# Designing a minibinder against a Rhodomicrobium LprI-like protein

The target is the lysozyme inhibitor LprI-like N-terminal domain-containing protein from Rhodomicrobium.

Target sequence: MRIFFAFFICMAASSHARAEEVRQPLDACLDKAMSTAATVDCIGRDFERNDAELNRIYKTLLEKNSSEDDAQEIRGRLIESQRAWLKFRDTNCNWRGSVMLGGTGEKVIVSGCVNQMTIDRVKELKAD

Starting binder sequence: MTEDEVMQLKIKRKALIILIESLEKQVEENKDVDPEKVARLEAKLAKFRRDLAEVEALLKAAAQ

Structure prediction before any mutation:
Amino acid sequence: MRIFFAFFICMAASSHARAEEVRQPLDACLDKAMSTAATVDCIGRDFERNDAELNRIYKTLLEKNSSEDDAQEIRGRLIESQRAWLKFRDTNCNWRGSVMLGGTGEKVIVSGCVNQMTIDRVKELKAD
Amino acid sequence: MTEDEVMQLKIKRKALIILIESLEKQVEENKDVDPEKVARLEAKLAKFRRDLAEVEALLKAAAQ
Repeated sequence: MRIFFAFFICMAASSHARAEEVRQPLDACLDKAMSTAATVDCIGRDFERNDAELNRIYKTLLEKNSSEDDAQEIRGRLIESQRAWLKFRDTNCNWRGSVMLGGTGEKVIVSGCVNQMTIDRVKELKAD
Repeated sequence: MTEDEVMQLKIKRKALIILIESLEKQVEENKDVDPEKVARLEAKLAKFRRDLAEVEALLKAAAQ
């Protein structure tokens, strides 16, 4: 079996003096967007990043307790919490989009809501 | 106000601008054709224009 070394030159983004500008790509994207589709695409790219981080922290939490006596119960509660949260996120954001039901811009509200709830869930799970 | 709260307001502003522009087109398309629909559309516009003004005021305050 051959070993591939993929040397990615990771430019440390943290070397920028404005680390709190992590969301600046979304802000700049939204400023340039001239249509509903372009706006939703901006939000969708930010969501992909946040969803990947959510999945990463969730898997970390699933592994954190795997060796404890109560591991199955703790893991089961986390799984049920995450499933319920995903359902709530999607139904809640669909409901919030209903202020624009059937109109242009509903997808912007829904996608923005989904993205922000995902950001908030990442923060919640990191704080444990 | 946090950076996340500012971003949510910027997204809401964009959505409101898009919605208001769409509703304005619908009013023009239905003017002289369906006055009851125009009245309902204008009531929605008034609400969303107020919402947009509130969002813009919050963003202005946050920029200071």

Every structure and outcome here comes from computed predictions of the interface, with no affinity measured.

## The binder's first helix

The starting binder has no reliable modelled position on the target, so its contacts are unknown. What happens with serine in place of Met7, glutamate in place of Lys14 and alanine in place of Leu16, all in its first helix?

The predicted effect is negative, and the starting binder remains the parent sequence, on which the next candidate is built. This candidate cannot be placed reliably either, so contacts offer no explanation.

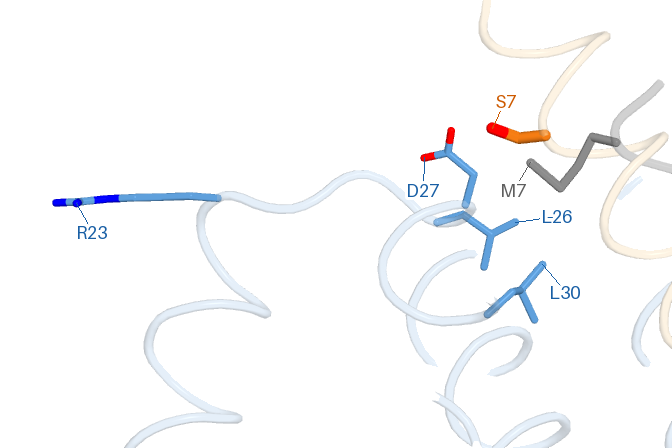
Serine (orange) in place of binder Met7 (gray), with target Arg23, Leu26, Asp27 and Leu30 in blue. Dashes in these pictures mark polar contacts in a single prediction; a bond that most other predictions lack is treated as absent in the text.

In the same helix, still without known contacts, what about alanine in place of Met7, valine in place of Ile18 and leucine in place of Ser22?

These mutations have a negative predicted effect and are dropped. Two hydrophobic side chains shrink and a polar one turns hydrophobic, but the placement stays too uncertain to suggest which matters.

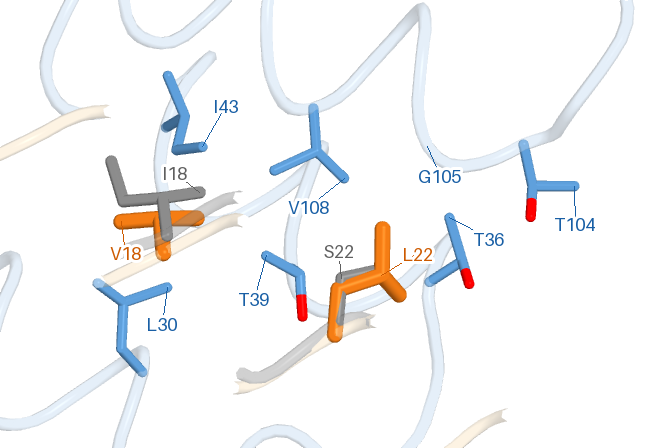
Valine in place of Ile18 and leucine in place of Ser22 near target Thr36, Thr39 and Thr104, with the old binder laid onto the new pose.

The next candidate has glutamine in place of Leu19 in the first helix, glycine in place of Asp32 in the loop and glutamate in place of Lys60 in the second helix. None of the old residues has a known partner. How does it fare?

The predicted effect is strongly positive, and this becomes the parent sequence. The binder now takes a defined position, with Gln19 resting against target Met100 and Gly103 and hydrogen bonding to the backbone of target Thr104 and Gly105. An amide can satisfy exposed backbone groups as leucine cannot, a plausible source of the gain. Binder Gly32 and Glu60 make no lasting contact, although their contribution cannot be separated out.

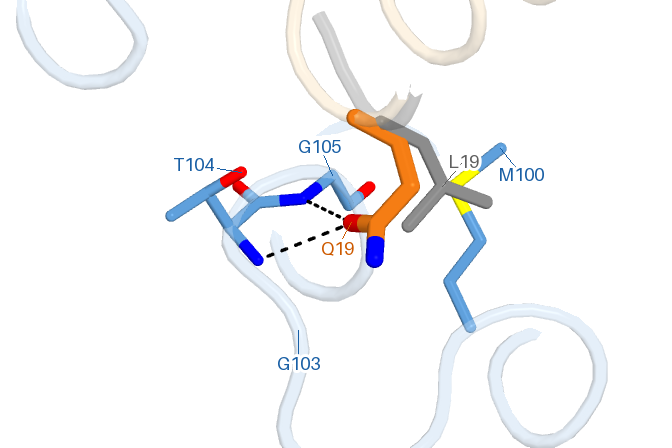
Glutamine in place of Leu19, with target Met100, Gly103, Thr104 and Gly105.

Near the start of the first helix, binder Glu3 only grazes target Gln24. What does glutamine in place of Glu3 do?

The predicted effect is neutral, and the parent sequence stays. Glutamine makes the same glancing contact, suggesting that charge matters little here.

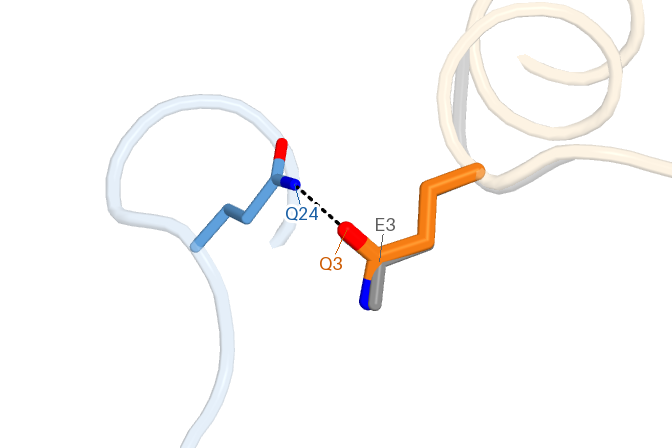
Glutamine in place of Glu3, beside target Gln24.

## The surface around target Met100 and Thr104

Binder Ile11 lies against target Ile43 and Gly112, Leu16 against target Met100, and Ile18 against target Thr104. What follows from lysine in place of Ile11, methionine in place of Leu16 and glutamine in place of Ile18?

Together they have a strongly negative predicted effect, and the binder loses its defined position. Putting a charge against the target's hydrophobic Ile43 is a likely cost, though either of the other mutations may contribute.

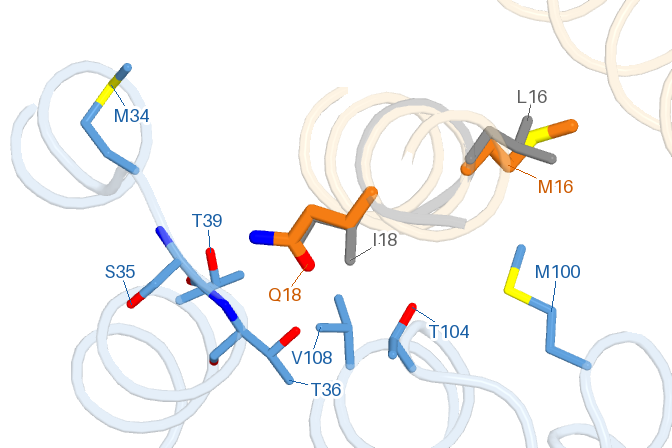
Glutamine in place of Ile18 and methionine in place of Leu16 near target Thr36, Met100 and Thr104, with the candidate laid onto the earlier design's pose.

Binder Ala15 touches target Met100, Val108 and Ile109. How does this hydrophobic patch respond to phenylalanine in place of Ala15?

The predicted effect is large and negative, with no dependable placement left. Alanine probably fills the available space already, so a ring would hold the helix away from the target despite being hydrophobic.

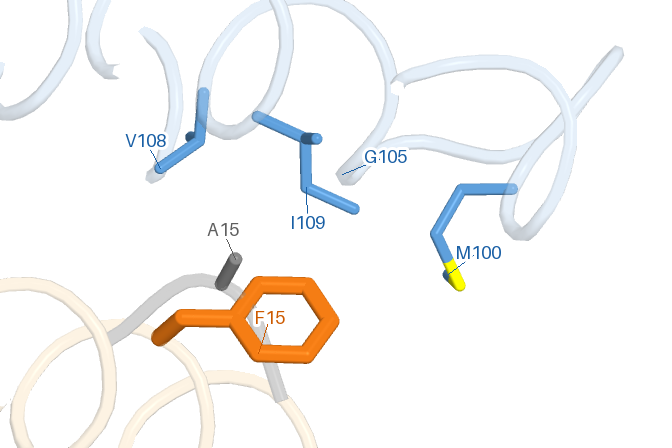
Phenylalanine in place of Ala15, with target Met100, Gly105, Val108 and Ile109.

Binder Lys12 brushes target Ile109, Ala15 sits in that same patch, and Gln19 bonds to the target backbone. What comes of glutamate in place of Lys12, valine in place of Ala15 and glutamate in place of Gln19?

A strongly negative effect is predicted, and the binder's position becomes uncertain. Branched valine may crowd the patch, while charged glutamate cannot donate hydrogen bonds as Gln19 can. The charge reversal at position 12 might also play a part.

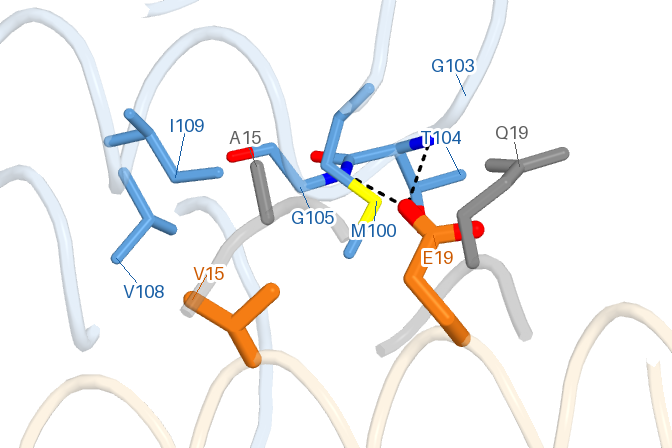
Glutamate in place of Gln19 and valine in place of Ala15, with target Met100, Thr104, Gly105 and Val108.

Binder Ser22 touches target Thr104, while Pro35 and Leu41 in the binder's second helix have no regular partner on the target. What about glutamine in place of Ser22, aspartate in place of Pro35 and alanine in place of Leu41?

The predicted effect is negligible, so none is kept. Gln22 maintains the contact with target Thr104 and adds a hydrogen bond to its backbone. Either that bond is worth little, or the other mutations offset it.

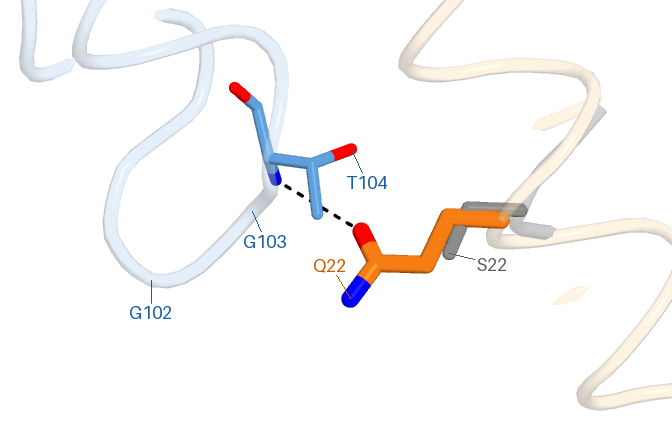
Glutamine in place of Ser22, with target Gly102, Gly103 and Thr104.

## The early turns of the first helix

Binder Lys10 lies against target Asp27 and forms a salt bridge with it. What is the effect of histidine in place of Lys10?

It is predicted to be strongly negative. His10 hardly reaches the aspartate. Histidine is shorter and mostly uncharged at neutral pH, so the lost salt bridge is the likely reason.

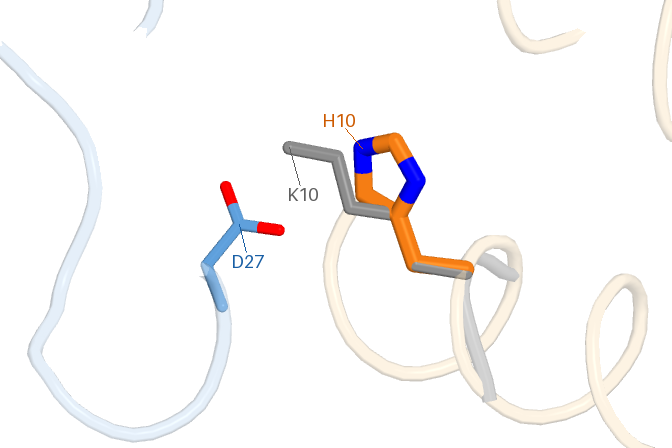
Histidine in place of Lys10, beside target Asp27.

Binder Lys12 has a light contact with target Ile109. How does a candidate with glycine in place of Lys12 compare?

The predicted effect is neutral, and lysine is retained. Glycine makes no persistent contact, so this side chain seems dispensable. Simply losing it is therefore unlikely to explain the earlier result with glutamate here.

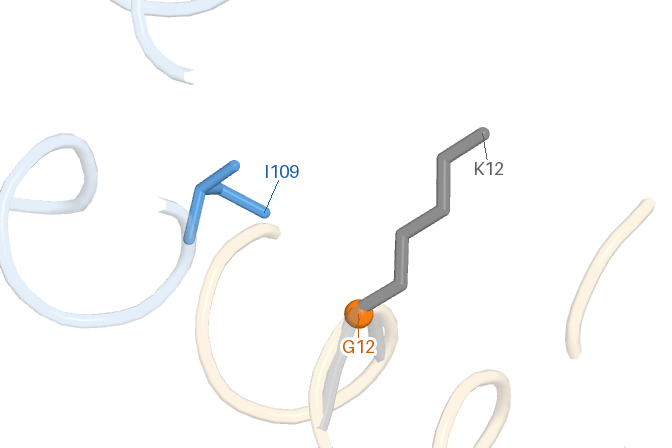
Glycine in place of Lys12, beside target Ile109.

Back at the salt bridge to target Asp27, what happens with leucine in place of Lys10?

This mutation has a large negative predicted effect. Leu10 only skims the aspartate. Since leucine suits helices well, this result and the histidine one both point to a need for reach and positive charge.

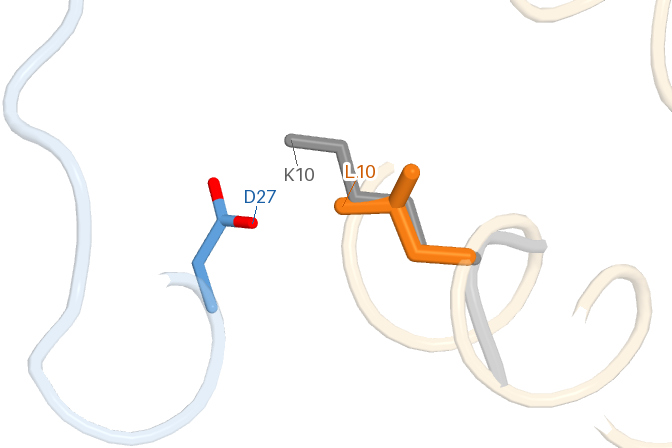
Leucine in place of Lys10, beside target Asp27.

Binder Asp4 hydrogen bonds to target Gln116 and forms a salt bridge with target Lys123, though it lies near the target's like-charged Asp120. Binder Met7 touches target Leu26 and Asp27, and Gln8 touches target Gln116. What results from arginine in place of Asp4, leucine in place of Met7 and phenylalanine in place of Gln8?

The predicted effect is sharply negative. Arg4 rests against target Gln116, Ile119 and Lys123, but loses the hydrogen bond and brings a positive charge beside that lysine. Leu7 keeps methionine's partners, while Phe8 shifts to target Gly112. Turning attraction into repulsion is a plausible cause, though it is not tested alone.

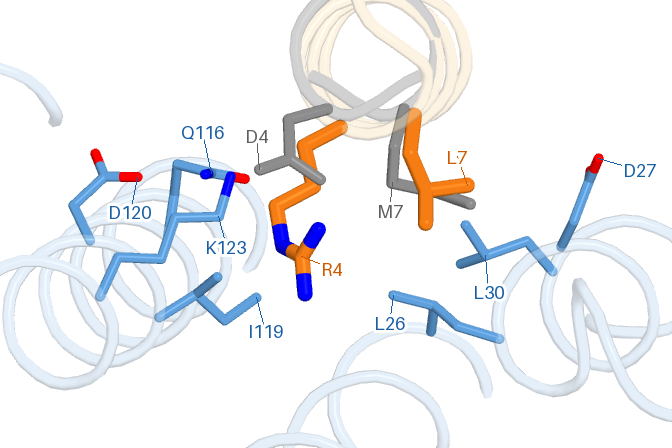
Arginine in place of Asp4 and leucine in place of Met7, with target Leu26, Asp27, Gln116, Asp120 and Lys123.

Binder Asp4, Gln8 and Lys10 between them engage target Lys123, Gln116 and Asp27. What about leucine in place of Asp4, histidine in place of Gln8 and tyrosine in place of Lys10?

The combination has a strongly negative predicted effect and leaves no trustworthy placement. Neither position 4 nor position 10 can now form its salt bridge. Judging by the single mutations, losing Lys10 could be enough.

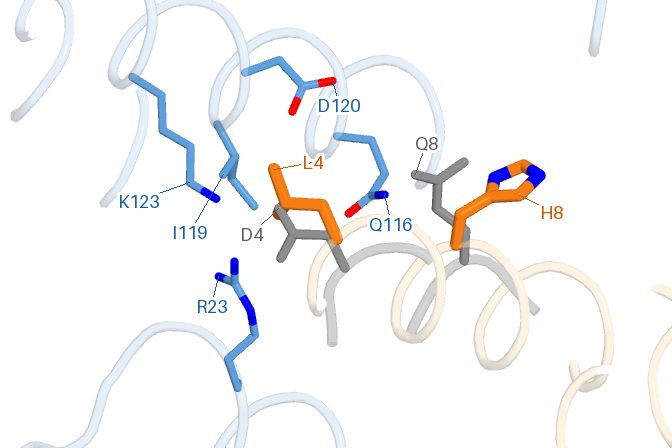
Leucine in place of Asp4 and histidine in place of Gln8, with target Arg23, Gln116 and Lys123.

## The target's loops and the binder's second helix

Binder Ile18 touches Thr104 in a target loop. What does its isomer do, with leucine in place of Ile18?

The predicted effect is positive, and this candidate becomes the parent sequence. Leu18 lies against target Ser35 and Thr36 instead. Leucine branches farther from the backbone, which may fit this surface better and also tends to favor a helix.

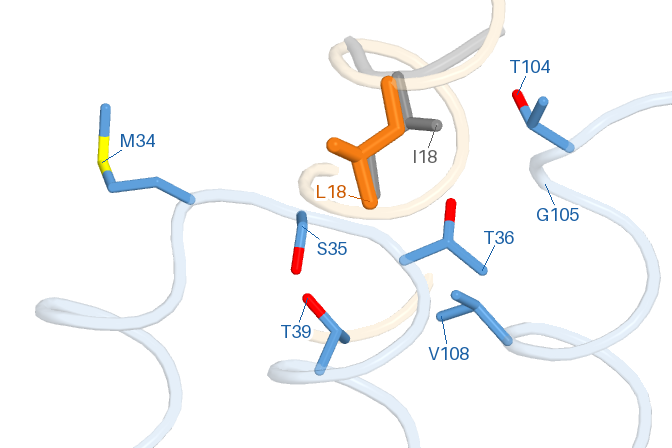
Leucine in place of Ile18, with target Ser35, Thr36 and Thr104.

Arg40, in the binder's second helix, makes no sustained contact with the target. How does lysine in place of Arg40 fare?

Essentially no effect is predicted, and arginine stays. Lysine preserves the charge and likewise remains off the interface.

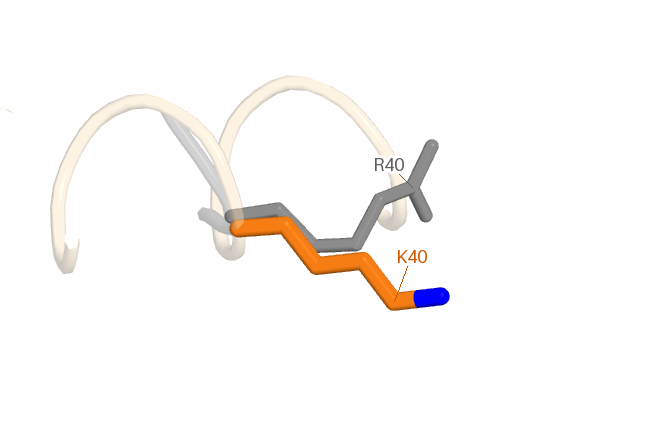
Lysine in place of Arg40, with no target residue near enough to draw.

Binder Ser22 touches target Thr104, while binder Glu21 and Arg50, on the first and second helices, lack stable target contacts. What follows from glutamine in place of Glu21, glutamine in place of Ser22 and lysine in place of Arg50?

The predicted effect is positive, and all three enter the parent sequence. Only Gln22 engages the target, again touching Thr104 and bonding to its backbone. That bond may help, but it also appears in the earlier neutral candidate. The difference could lie in the accompanying mutations or in having Leu18 nearby.

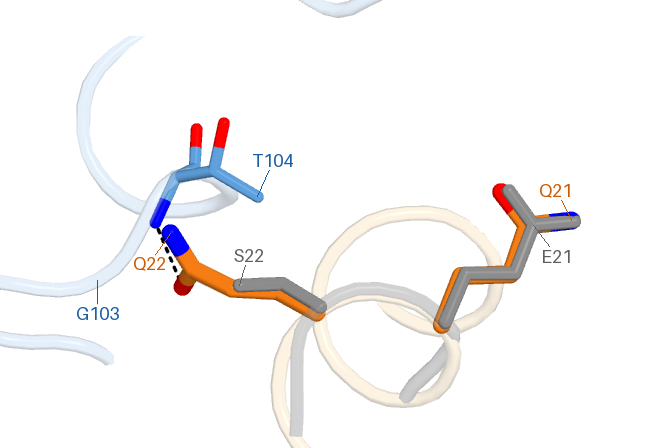
Glutamine in place of both Ser22 and Glu21, with target Gly103 and Thr104.

## The surface around target Leu30 and Thr39

Binder Lys14 hydrogen bonds to the backbone of target Leu30 and Ala33 and lies along target Thr39. Flanking it, Ile11 meets target Ile43 and Gly112, and Leu18 meets target Ser35 and Thr36. What happens with glutamine in place of Ile11, asparagine in place of Lys14 and serine in place of Leu18?

The predicted effect is strongly negative. Gln11 touches target Leu30 and Ile43, Asn14 bonds to target Thr39 and the Leu30 backbone, and Ser18 bonds to target Thr36 and Thr104. Binder Lys10 also moves its packing from target Asp27 to Leu30 and gains a salt bridge with target Asp31. The new bonds probably fail to repay the lost hydrophobic packing, since polar groups must give up water to form them.

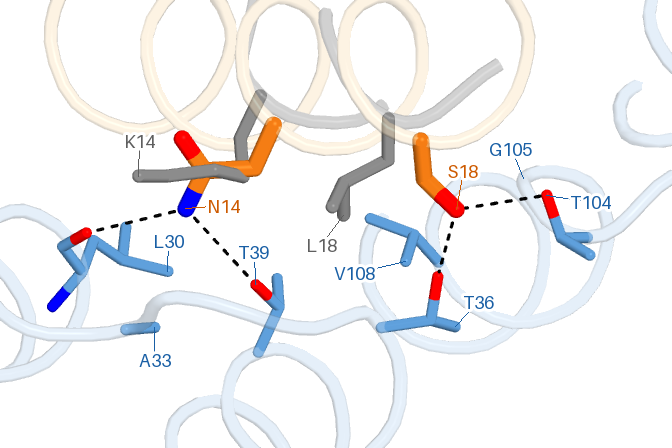
Serine in place of Leu18 and asparagine in place of Lys14, with target Leu30, Thr36, Thr39 and Thr104.

Binder Lys14 and Leu18 meet the target around Ala33 and Ser35, while Phe48 reaches from the second helix to target Met100. What about proline in place of Lys14, methionine in place of Leu18 and methionine in place of Phe48?

A large negative effect is predicted, and the binder has no clear position. Proline cannot make lysine's hydrogen bonds and probably distorts the helix, though the methionines may share the blame.

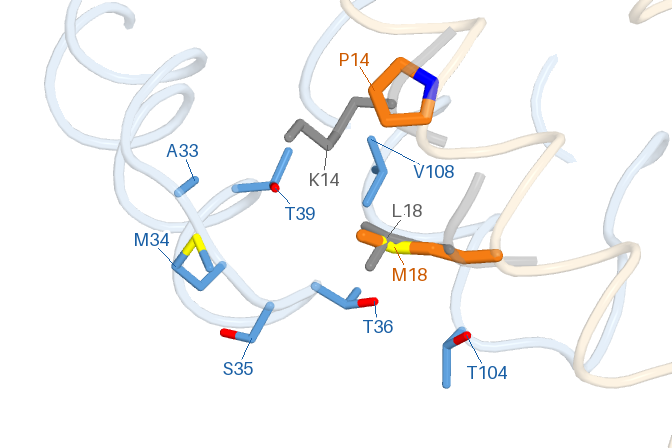
Methionine in place of Leu18 and proline in place of Lys14, with target Ala33, Ser35, Thr36 and Thr39.

Where the binder touches target Thr39 and bonds to the backbone of target Leu30 and Ala33, what does tryptophan in place of Lys14 do alone?

Its predicted effect is strongly negative. Trp14 rests on target Leu30, but lysine's hydrogen bonds and its contact with Thr39 disappear. Binder Ala15 gains a contact with target Gly105, and Leu18 a backbone hydrogen bond with target Thr104, without making up the loss. The site seems to suit a slender side chain whose tip can reach backbone carbonyls.

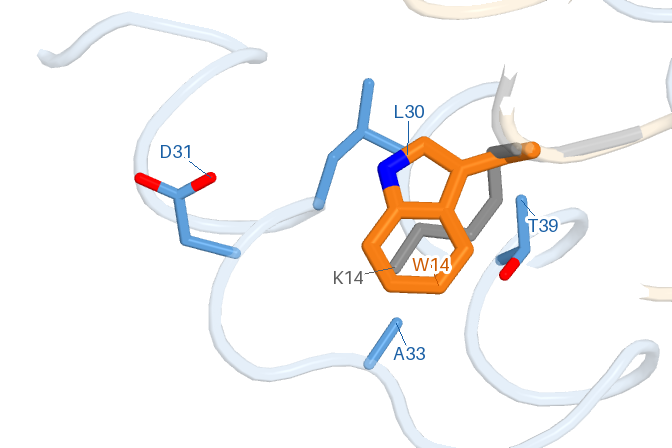
Tryptophan in place of Lys14, with target Leu30, Asp31, Ala33 and Thr39.

## The whole interface

The best design is the candidate that adds Gln21, Gln22 and Lys50 to the previously retained Gln19, Gly32, Glu60 and Leu18. Relative to the start, the predicted effect is strongly positive, and the interface is modelled with confidence.

Final binder sequence: MTEDEVMQLKIKRKALILQIQQLEKQVEENKGVDPEKVARLEAKLAKFRKDLAEVEALLEAAAQ

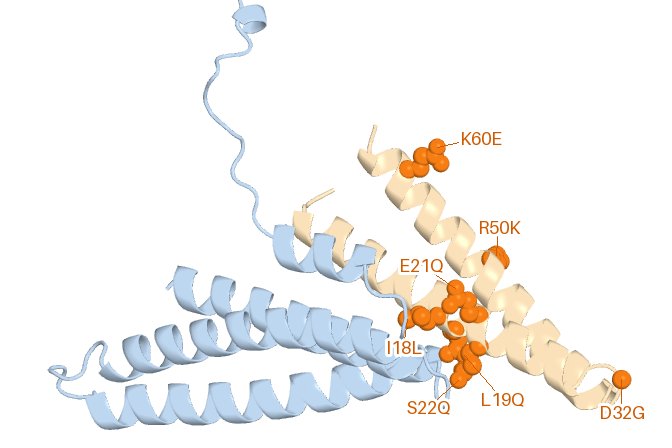
The final complex, with the target pale blue, the binder pale orange and side chains that differ from the start as orange spheres.

The predictions favor a binder whose first helix carries the interface, with a hydrophobic center and polar anchors around it. Single mutations give the clearest guidance: lysine at position 10 for target Asp27, lysine at 14 for the backbone of target Leu30 and Ala33, a small alanine at 15 against target Met100, Val108 and Ile109, and leucine at 18 against target Ser35 and Thr36.

Combined mutations suggest, less firmly, an acidic residue at 4, which pairs with target Arg23 and Lys123 in the final model, a hydrophobic residue at 11 for target Ile43, and glutamine at 19, and perhaps 22, for the backbone around target Thr104. Binder Met7, Gln8, Leu16 and Phe48 add packing, but none is tested alone.

The predictions disfavor bulk at 15, tryptophan or proline at 14, removing the salt bridges, and exchanging central hydrophobic side chains for polar ones, even when new hydrogen bonds appear. The single mutations at peripheral positions 3, 12 and 40 make little predicted difference.